Mutating a nanobody against a Synechococcus nucleotidyltransferase domain

The target was a nucleotidyltransferase domain protein from an unclassified Synechococcus. Its site spanned helices, strands and loops, mixing many acidic side chains with a patch of aromatic and aliphatic ones.

The target sequence: MEPSLERPDQIYLFGSRARGDWDGLSDTDLLVVAANKHLAETWADQVLDSGLAEDVIGLDREAWAQLPKSTSVVWRNAAKVAIPLLAERP

The binder was a 124-residue nanobody, numbered sequentially along its chain, and it began as: QVQLQESGGGLVQPGGSLRLSCAASGRDFELRSMGWFRQAPGKGREFVASIDSLDDSTDYTDSVKGRFTISRDNAKNTMYLQMNNLKPEDTATYYCARVSPSRNSDGSPRPYHWGQGTQVTVSS

Predicted structure:
């Protein structure tokens, strides 16, 4: 029996589209959060290959949780404005 | 939309040094993992070095370890490749690229947005 791919925790919109400063020429950028680095990378590649986004970042759950504490203003702001795209489960 | 422009290539003697630059246009440079690749005449492009967007961790192909250093300056939207102790086998067109988080089947980083390339020639 083939193993099924565990779903990601979330896929976020980020970059200019999340900030609200985009136009019709702006890239669509996505950020995938998953349980571990390998799973996040696998999902990021699938999203990139599907043509849903021009750029995709994959983060594991721990790396995502640490972004609000990053010394980088750019990373903290990206986390702040990111917009979740997957419906949460009750 | 990203645009990548390499510079700093040239002719150098064996044992010499060069520093390549990759200037990126567009926004959110700091959020993108980047890498250097090279293509020798008659060969495919091969991975040289990469730098991770989150923690700046680096990776290098074995033949350049200890001689090449990848870095970036996020304020200038620029990635660099410092190449020391250059050898004739380092002769190639060098490309910068964005790299995805995953790897190709041979373990190398997966590039998806390329620069134009800059020529490095190491010859006596």
């Amino acid at each position: 029996m083939e193993p099924s791919l565990e779903r990601p925790d979330q896929i976020y919109l980020f970059g200019s589209r999340a900030r609200g400063d985009w136009d019709g020429l702006s890239d669509t950028d996505l950020l995938v959060v998953a349980a571990n680095k390998h799973l996040a990378e696998t999902w990021a590649d699938q999203v990139l290959d599907s043509g849903l986004a021009e750029d995709v970042i994959g983060l594991d759950r721990e790396a995502w949780a640490q972004l609000p504490k990053s010394t980088s203003v750019v990373w903290r702001n990206a986390a702040k404005v990111a917009i979740p795209l997957l419906a949460e489960r009750p | 939309q990203v645009q990548l422009q390499e510079s700093g290539g040239g002719l150098v003697q064996p044992g010499g040094s060069l520093r390549l630059s990759c200037a990126a246009s567009g926004r959110d440079f700091e959020l993108r993992s980047m890498g250097w690749f090279r293509q020798a005449p008659g060969k495919g492009r091969e991975f040289v070095a990469s730098i991770d967007s989150l923690d700046d961790s680096t990776d290098y192909t074995d033949s350049v370890k200890g001689r090449f250093t990848i870095s970036r300056d996020n304020a200038k939207n620029t990635m660099y490749l410092q190449m020391n102790n250059l050898k004739p086998e380092d002769t190639a067109t060098y490309y910068c690229a964005r790299v995805s988080p995953s790897r190709n089947s041979d373990g190398s980083p997966r590039p998806y947005h390329w620069g134009q390339g800059t020529q490095v020639t190491v010859s006596s």

Every structure and every effect on binding here was a computer prediction, with nothing measured. Each round mutated the template, meaning the best binder so far.

Round 1 made D28→Y and E30→W in the binder's CDR1 loop. D28 had formed a salt bridge with target R19, while E30 hydrogen-bonded to target S72 and rested against V74. With these mutations, predicted binding weakened, and the binder could not be placed reliably. Trading acids for bulky rings may have cost useful polar contacts.

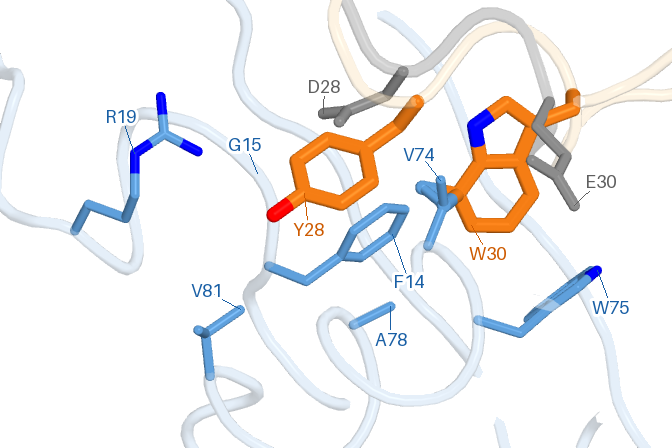
D28→Y and E30→W near target R19, V74 and W75, with old side chains gray, new ones orange and target residues blue. Each close-up shows one of several predicted models, with close polar atoms joined by dashes; the description keeps to bonds found in a majority of the models.

Round 2 paired D28→G with S102→Y in CDR3. D28 had bridged to target R19, and S102 had touched target E41 and hydrogen-bonded to D45. Honestly, the modelled mutant looked like a step backward. Its position on the target was uncertain, and either the missing charge or the added bulk could have been responsible.

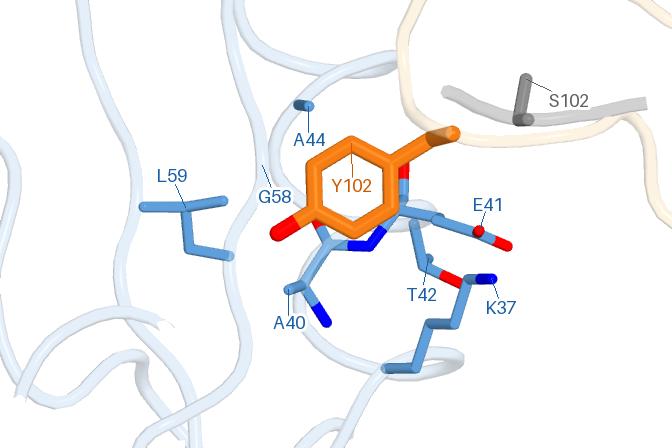
S102→Y laid onto the earlier pose, near target E41 and A44.

Round 3 tried S53→A and L54→A in CDR2. Both residues had contacted target W75, the serine through a backbone hydrogen bond and the leucine through packing. The predicted affinity trailed the template's, and no dependable arrangement emerged. Alanine at 54 would cover less of the tryptophan, a plausible cost that was not tested alone.

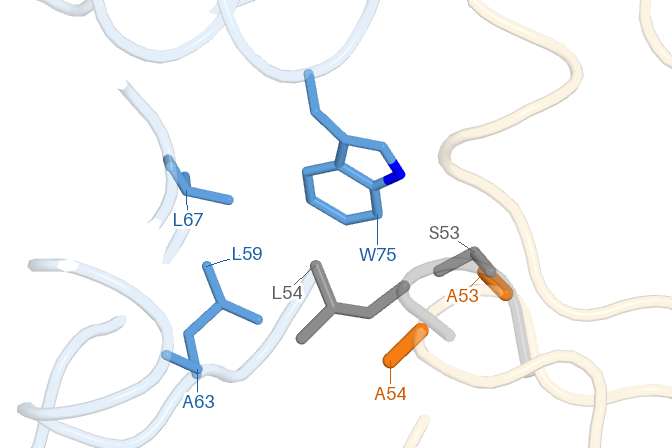
S53→A and L54→A near target L59 and W75.

Round 4 combined S53→G with P101→K. S53 had bonded to target W75, and P101 had lain against target E41 and A44. Computationally, this binder bound comparably to the template, which stayed in place. G53 kept the backbone bond to W75, and K101 touched E41 without forming a salt bridge. Since glycine preserved that bond, the serine side chain was probably contributing little.

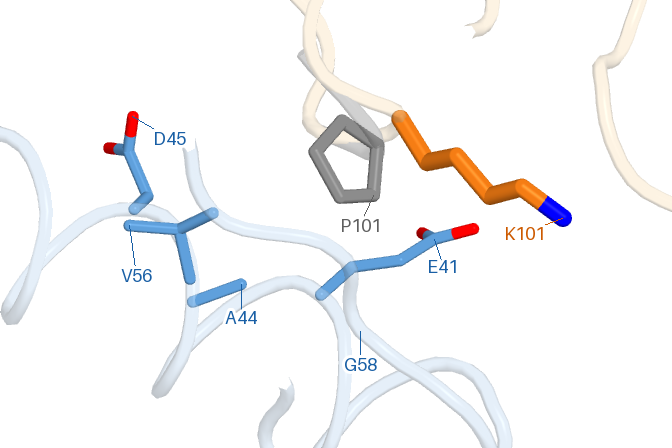
P101→K beside target E41, A44 and D45.

Round 5 introduced N104→R and Y112→L in CDR3. N104 had no lasting target contact, while Y112 had rested on target L48 and D55 and hydrogen-bonded to the latter. The computed verdict was that the pair made the binder bind better, and both mutations entered the template.

R104 found no steady partner either, and L112 kept the packing without the hydrogen bond. Nearby, binder R110 gained contact with target L48 and a bond to the backbone of D45. The loop may have settled more comfortably, though neither mutation could be credited alone.

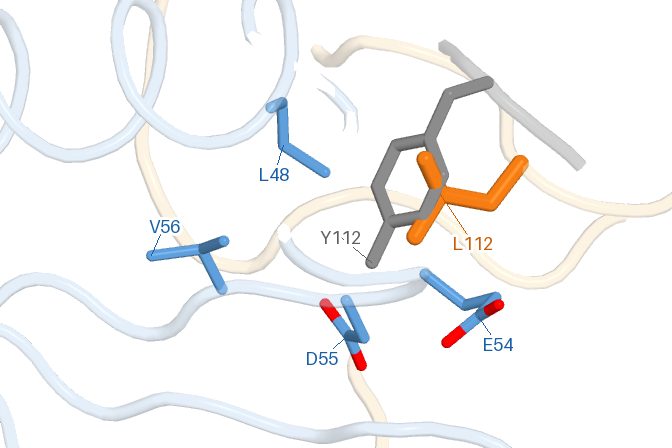
Y112→L beside target L48, E54 and D55.

Round 6 made S53→Q and P101→W. S53 had offered its backbone bond to target W75, and P101 now leaned on target I57. From what the model said, the pair likely enhanced binding, and it was carried forward.

Q53 kept the backbone bond and added packing against target I57 and W75. W101 spread across target E41, A44, I57 and G58, with a backbone hydrogen bond to D55. Binder R32 and R98 also gained salt bridges to target D27 and D29, respectively. The larger side chains probably filled unused space, with tryptophan's broad ring reaching from helix to strand.

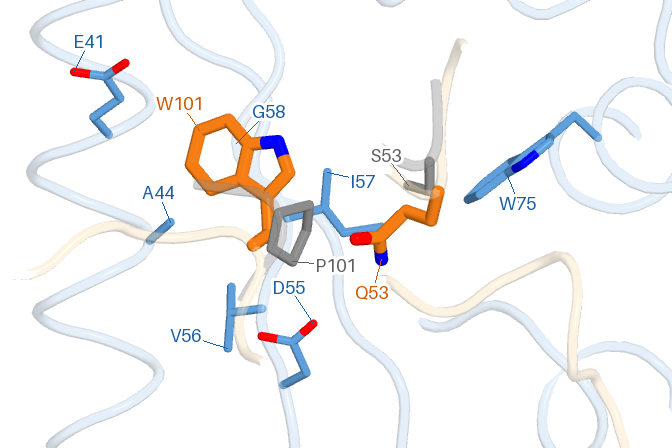
S53→Q and P101→W among target E41, A44, I57, G58 and W75.

Round 7 tested Q53→F and S100→N. Q53 had lain against target I57 and W75, whereas S100 only grazed target D55. With these mutations, predicted binding weakened sharply, leaving no trustworthy pose. A rigid ring may not have fitted where flexible glutamine did, or the asparagine may have disturbed CDR3.

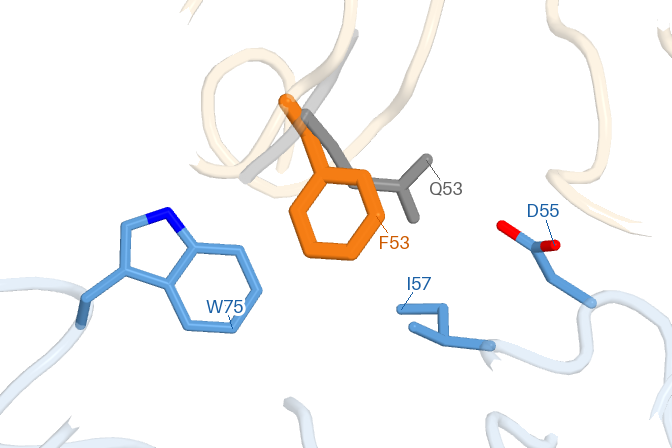
Q53→F near target D55, I57 and W75.

Round 8 brought S102→R and L112→F. S102 had hydrogen-bonded to target D45, and L112 had touched target D55. Honestly, this mutant looked like an improvement in the prediction, and it became the template.

R102 stretched along target E41, A44, D45 and L48, forming salt bridges with E41 and D45. F112 rested against target E54 and D55, and binder R98 gained a salt bridge to D55. Arginine seemed well matched to the acidic helix, offering a long stem for packing and a positive tip, although the phenylalanine may have shared in the gain.

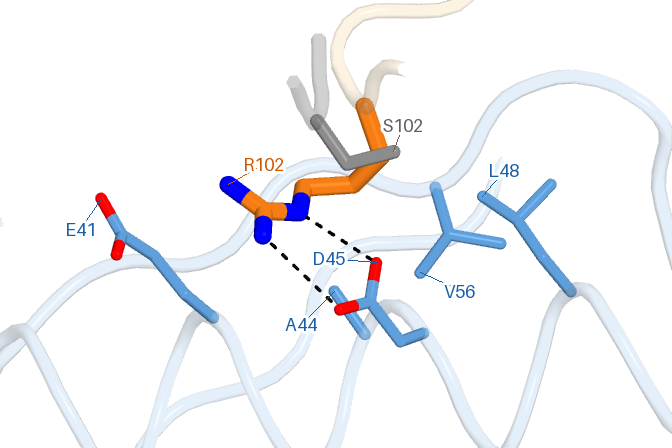
S102→R alongside target E41, A44, D45 and L48.

Round 9 made Q53→G and W101→L. Q53 had contacted target D55, I57 and W75, and W101 had covered target E41 and V56 through G58. The predicted affinity fell far short of the template's. The binder shifted, G53 retained only its backbone bond to W75, and L101 merely brushed E41. Shrinking both side chains probably removed much of the packing over the target's strand.

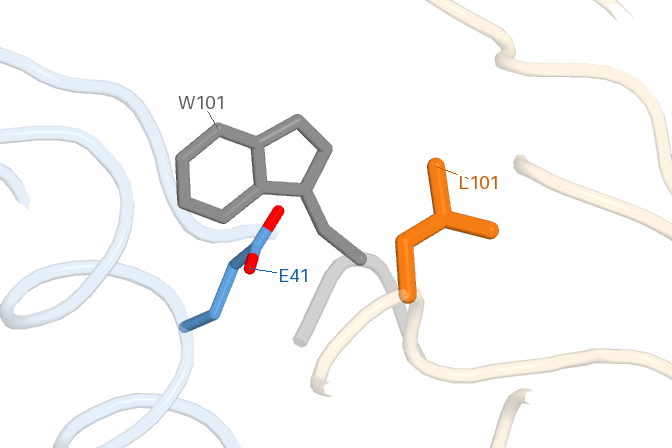
W101→L near target E41, with the old binder laid onto the new pose.

Round 10 tried L54→I and S100→P. L54 had nestled against target I57 and W75, and S100 had hydrogen-bonded to the backbone of target E54. Computationally, this binder bound much less favorably than the template and had no clear placement. Proline cannot donate a hydrogen bond and constrains the backbone, so it may have distorted CDR3; isoleucine's different branching could also have mattered.

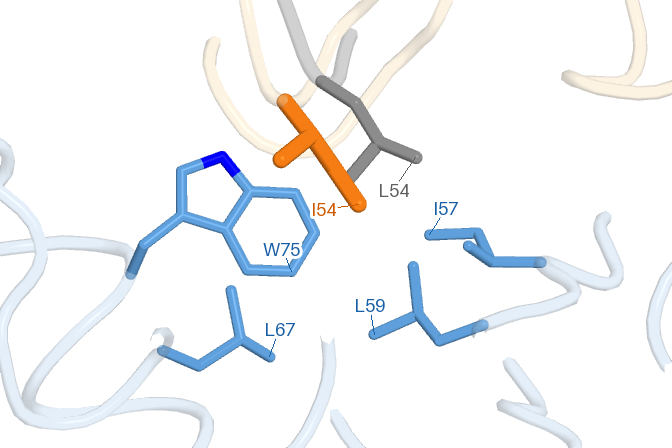
L54→I near target I57, L59 and W75.

Round 11 made a single mutation, Q53→E. The glutamine had hydrogen-bonded to target D55 while touching I57 and W75. The prediction marked this binder as binding far worse. The pose moved, and E53 kept only its packing against W75. Glutamate is nearly glutamine's size, so chemistry was the likely cause: a hydrogen-bond donor had become a negative charge beside the target's acidic D55.

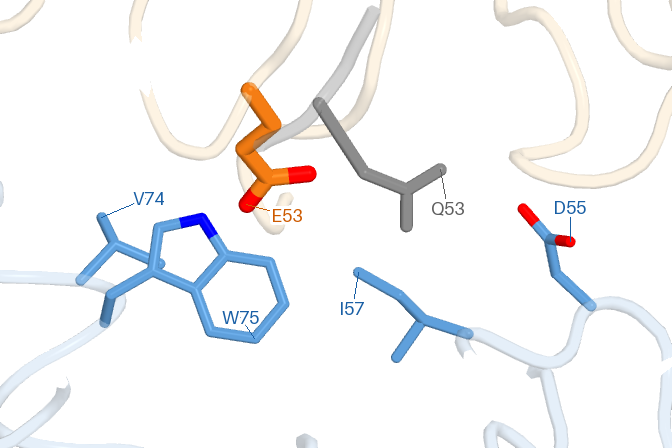
Q53→E near target D55, I57 and W75.

Round 12 combined L31→F and V99→A. L31 had sat among target F14, V74, W75 and A78, while V99 scarcely reached target D55. From what the model said, the pair likely diminished binding. F31 kept those neighbors and added target G15, and A99 remained marginal. However, the binder shifted and its R27 lost a salt bridge to target D21. The larger ring may have fitted only by displacing CDR1.

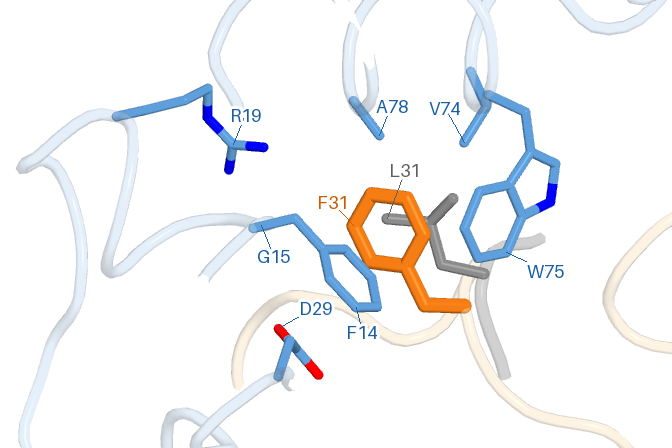
L31→F among target F14, G15, V74, W75 and A78.

Round 13 introduced D28→A and R32→D. D28 had engaged target R19 and the backbone of S16, and R32 had paired with target D27. With these mutations, modelled binding dropped steeply, and no reliable complex emerged. Losing the R19 salt bridge and placing an acid near target D27 were both plausible causes.

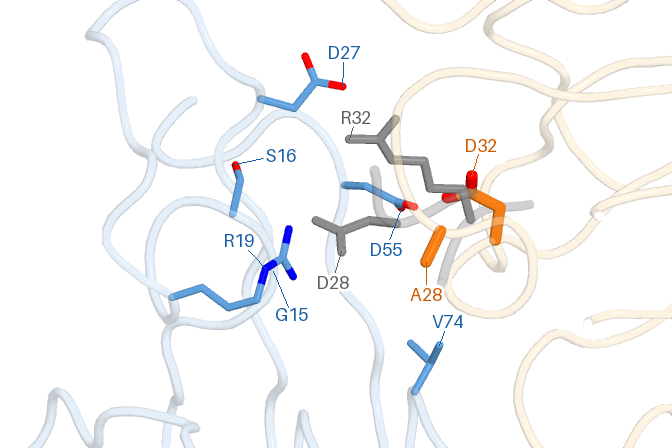
D28→A and R32→D near target S16, R19 and D27.

Round 14 tested R27→E and E30→F. R27 had lain against target R19 and bridged to D21, and E30 had contacted target S72 and V74. Honestly, the modelled mutant looked like a big step backward. E27 hydrogen-bonded to target S26 but sat near the like-charged D21, while F30 touched V74 without the S72 bond. Turning attraction into repulsion probably contributed.

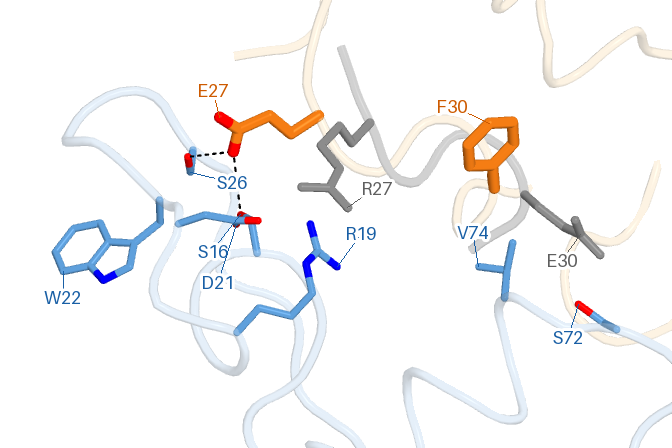
R27→E and E30→F near target D21, S26, S72 and V74.

Round 15 made V99→K alone, at a residue that had only skimmed target D55. The predicted affinity trailed the template's by a wide margin, and the pose was unresolved. Target contacts did not explain this; valine may instead have supported the shape of CDR3.

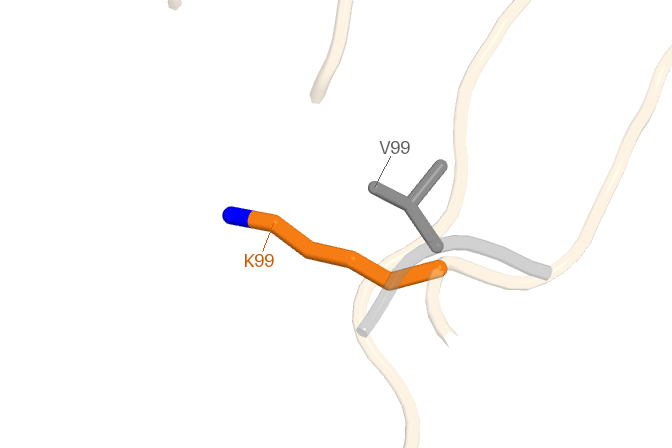
V99→K laid onto the earlier pose, with no target residue close enough to draw.

Round 16 paired D28→T with R102→S. D28 had formed a salt bridge with target R19, as R102 had with target E41 and D45. Computationally, this binder compared very unfavorably with the template and could not be positioned with confidence. Neutral side chains could not replace those charge pairs, which likely loosened both CDR1 and CDR3.

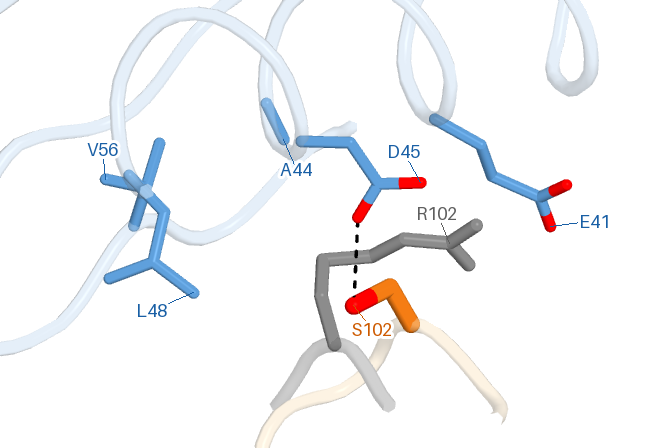
R102→S beside target E41, D45 and L48.

Round 17 tried R98→S and R102→Y. R98 had bridged to target D27, D29 and D55, and R102 to target E41 and D45. The computed verdict was much poorer binding, without a credible pose. Removing positive charge opposite both acidic clusters was the likely reason, though each mutation's share was unknown.

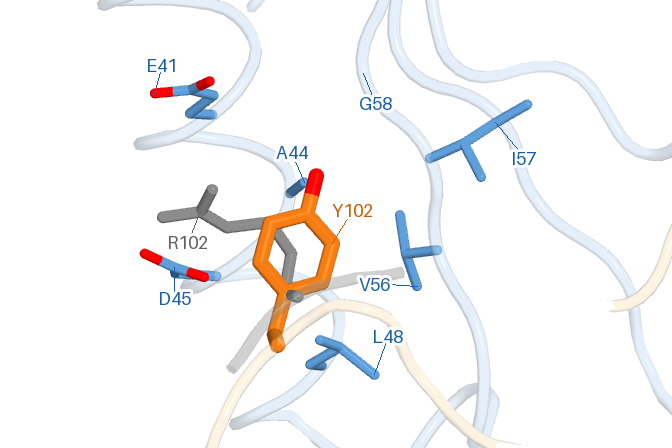
R102→Y laid onto the earlier pose, near target E41, A44, D45 and L48.

Round 18 made R32→Y alone, replacing an arginine that had formed a salt bridge with target D27. From what the model said, the mutation likely enhanced binding, and it joined the template.

Y32 had no persistent target contact, so direct interactions did not explain the gain. Elsewhere, binder E30 picked up packing against target W75 and binder W101 regained target A44, while binder Q53 lost its backbone bond to W75. Tyrosine may have helped arrange the loops, and the old charge may have been dispensable with binder R98 already serving D27.

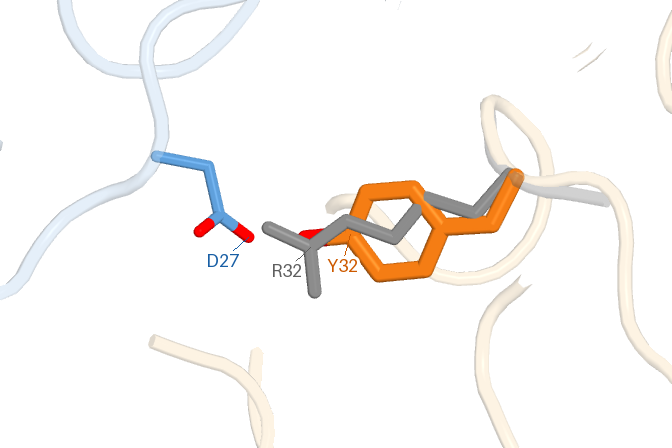
R32→Y near target D27.

Round 19 combined L31→D and V99→T. L31 had occupied the patch formed by target F14, V74, W75 and A78, and V99 had hardly touched target D55. With these mutations, predicted binding weakened greatly, and no convincing placement remained. Burying a charge among hydrophobic residues was probably costly, although threonine's effect could not be separated.

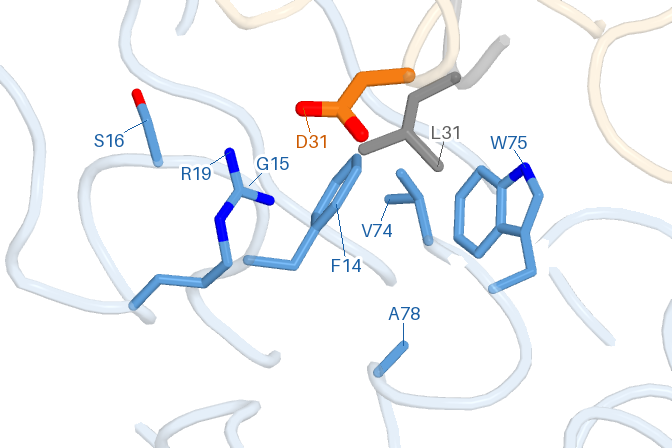
L31→D near target F14, V74, W75 and A78.

The best design came from round 18 and carried R32→Y, S53→Q, P101→W, S102→R, N104→R and Y112→F, the last by way of leucine. It was predicted to bind far better than the starting nanobody, with a confidently modelled interface.

Its sequence: QVQLQESGGGLVQPGGSLRLSCAASGRDFELYSMGWFRQAPGKGREFVASIDQLDDSTDYTDSVKGRFTISRDNAKNTMYLQMNNLKPEDTATYYCARVSWRRRSDGSPRPFHWGQGTQVTVSS

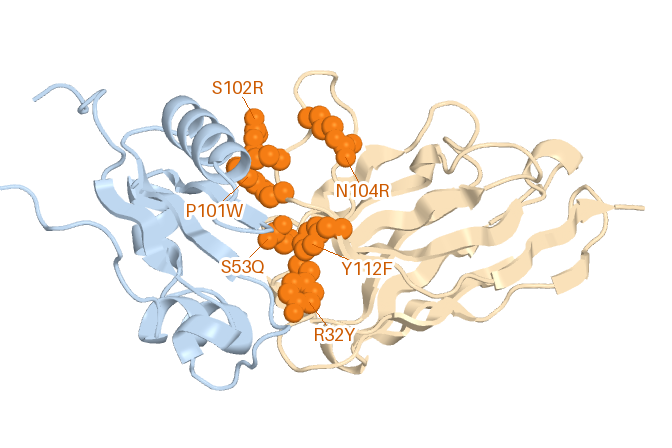
The final complex, with the target pale blue, the binder pale orange and side chains that differ from the start as orange spheres.

Overall, the predictions favored a binder that met this target's acids with positive charge from CDR3: R98 facing target D27, D29 and D55, and R102 along target E41 and D45. Binder R110 also paired with target D49, though it was never varied. Packing came from a broad aromatic at binder 101, over target I57 and G58, and from leucines at binder 31 and 54 around target W75. At binder 53, the favored residue was glutamine, neutral and able both to pack and to hydrogen-bond. In CDR1, the best design kept R27, D28 and E30 opposite target D21, R19 and S72, and preferred tyrosine to arginine at 32.

The clearest things to avoid, each tested alone, were glutamate at binder 53 and lysine at binder 99. Paired mutations argued more tentatively against acids at 27, 31 or 32, large rings at 30 or 31, proline at 100, shrinking W101, and giving up the charges of D28, R98 or R102. Binder positions 32 and 99 showed that a side chain with little target contact could still change predicted binding.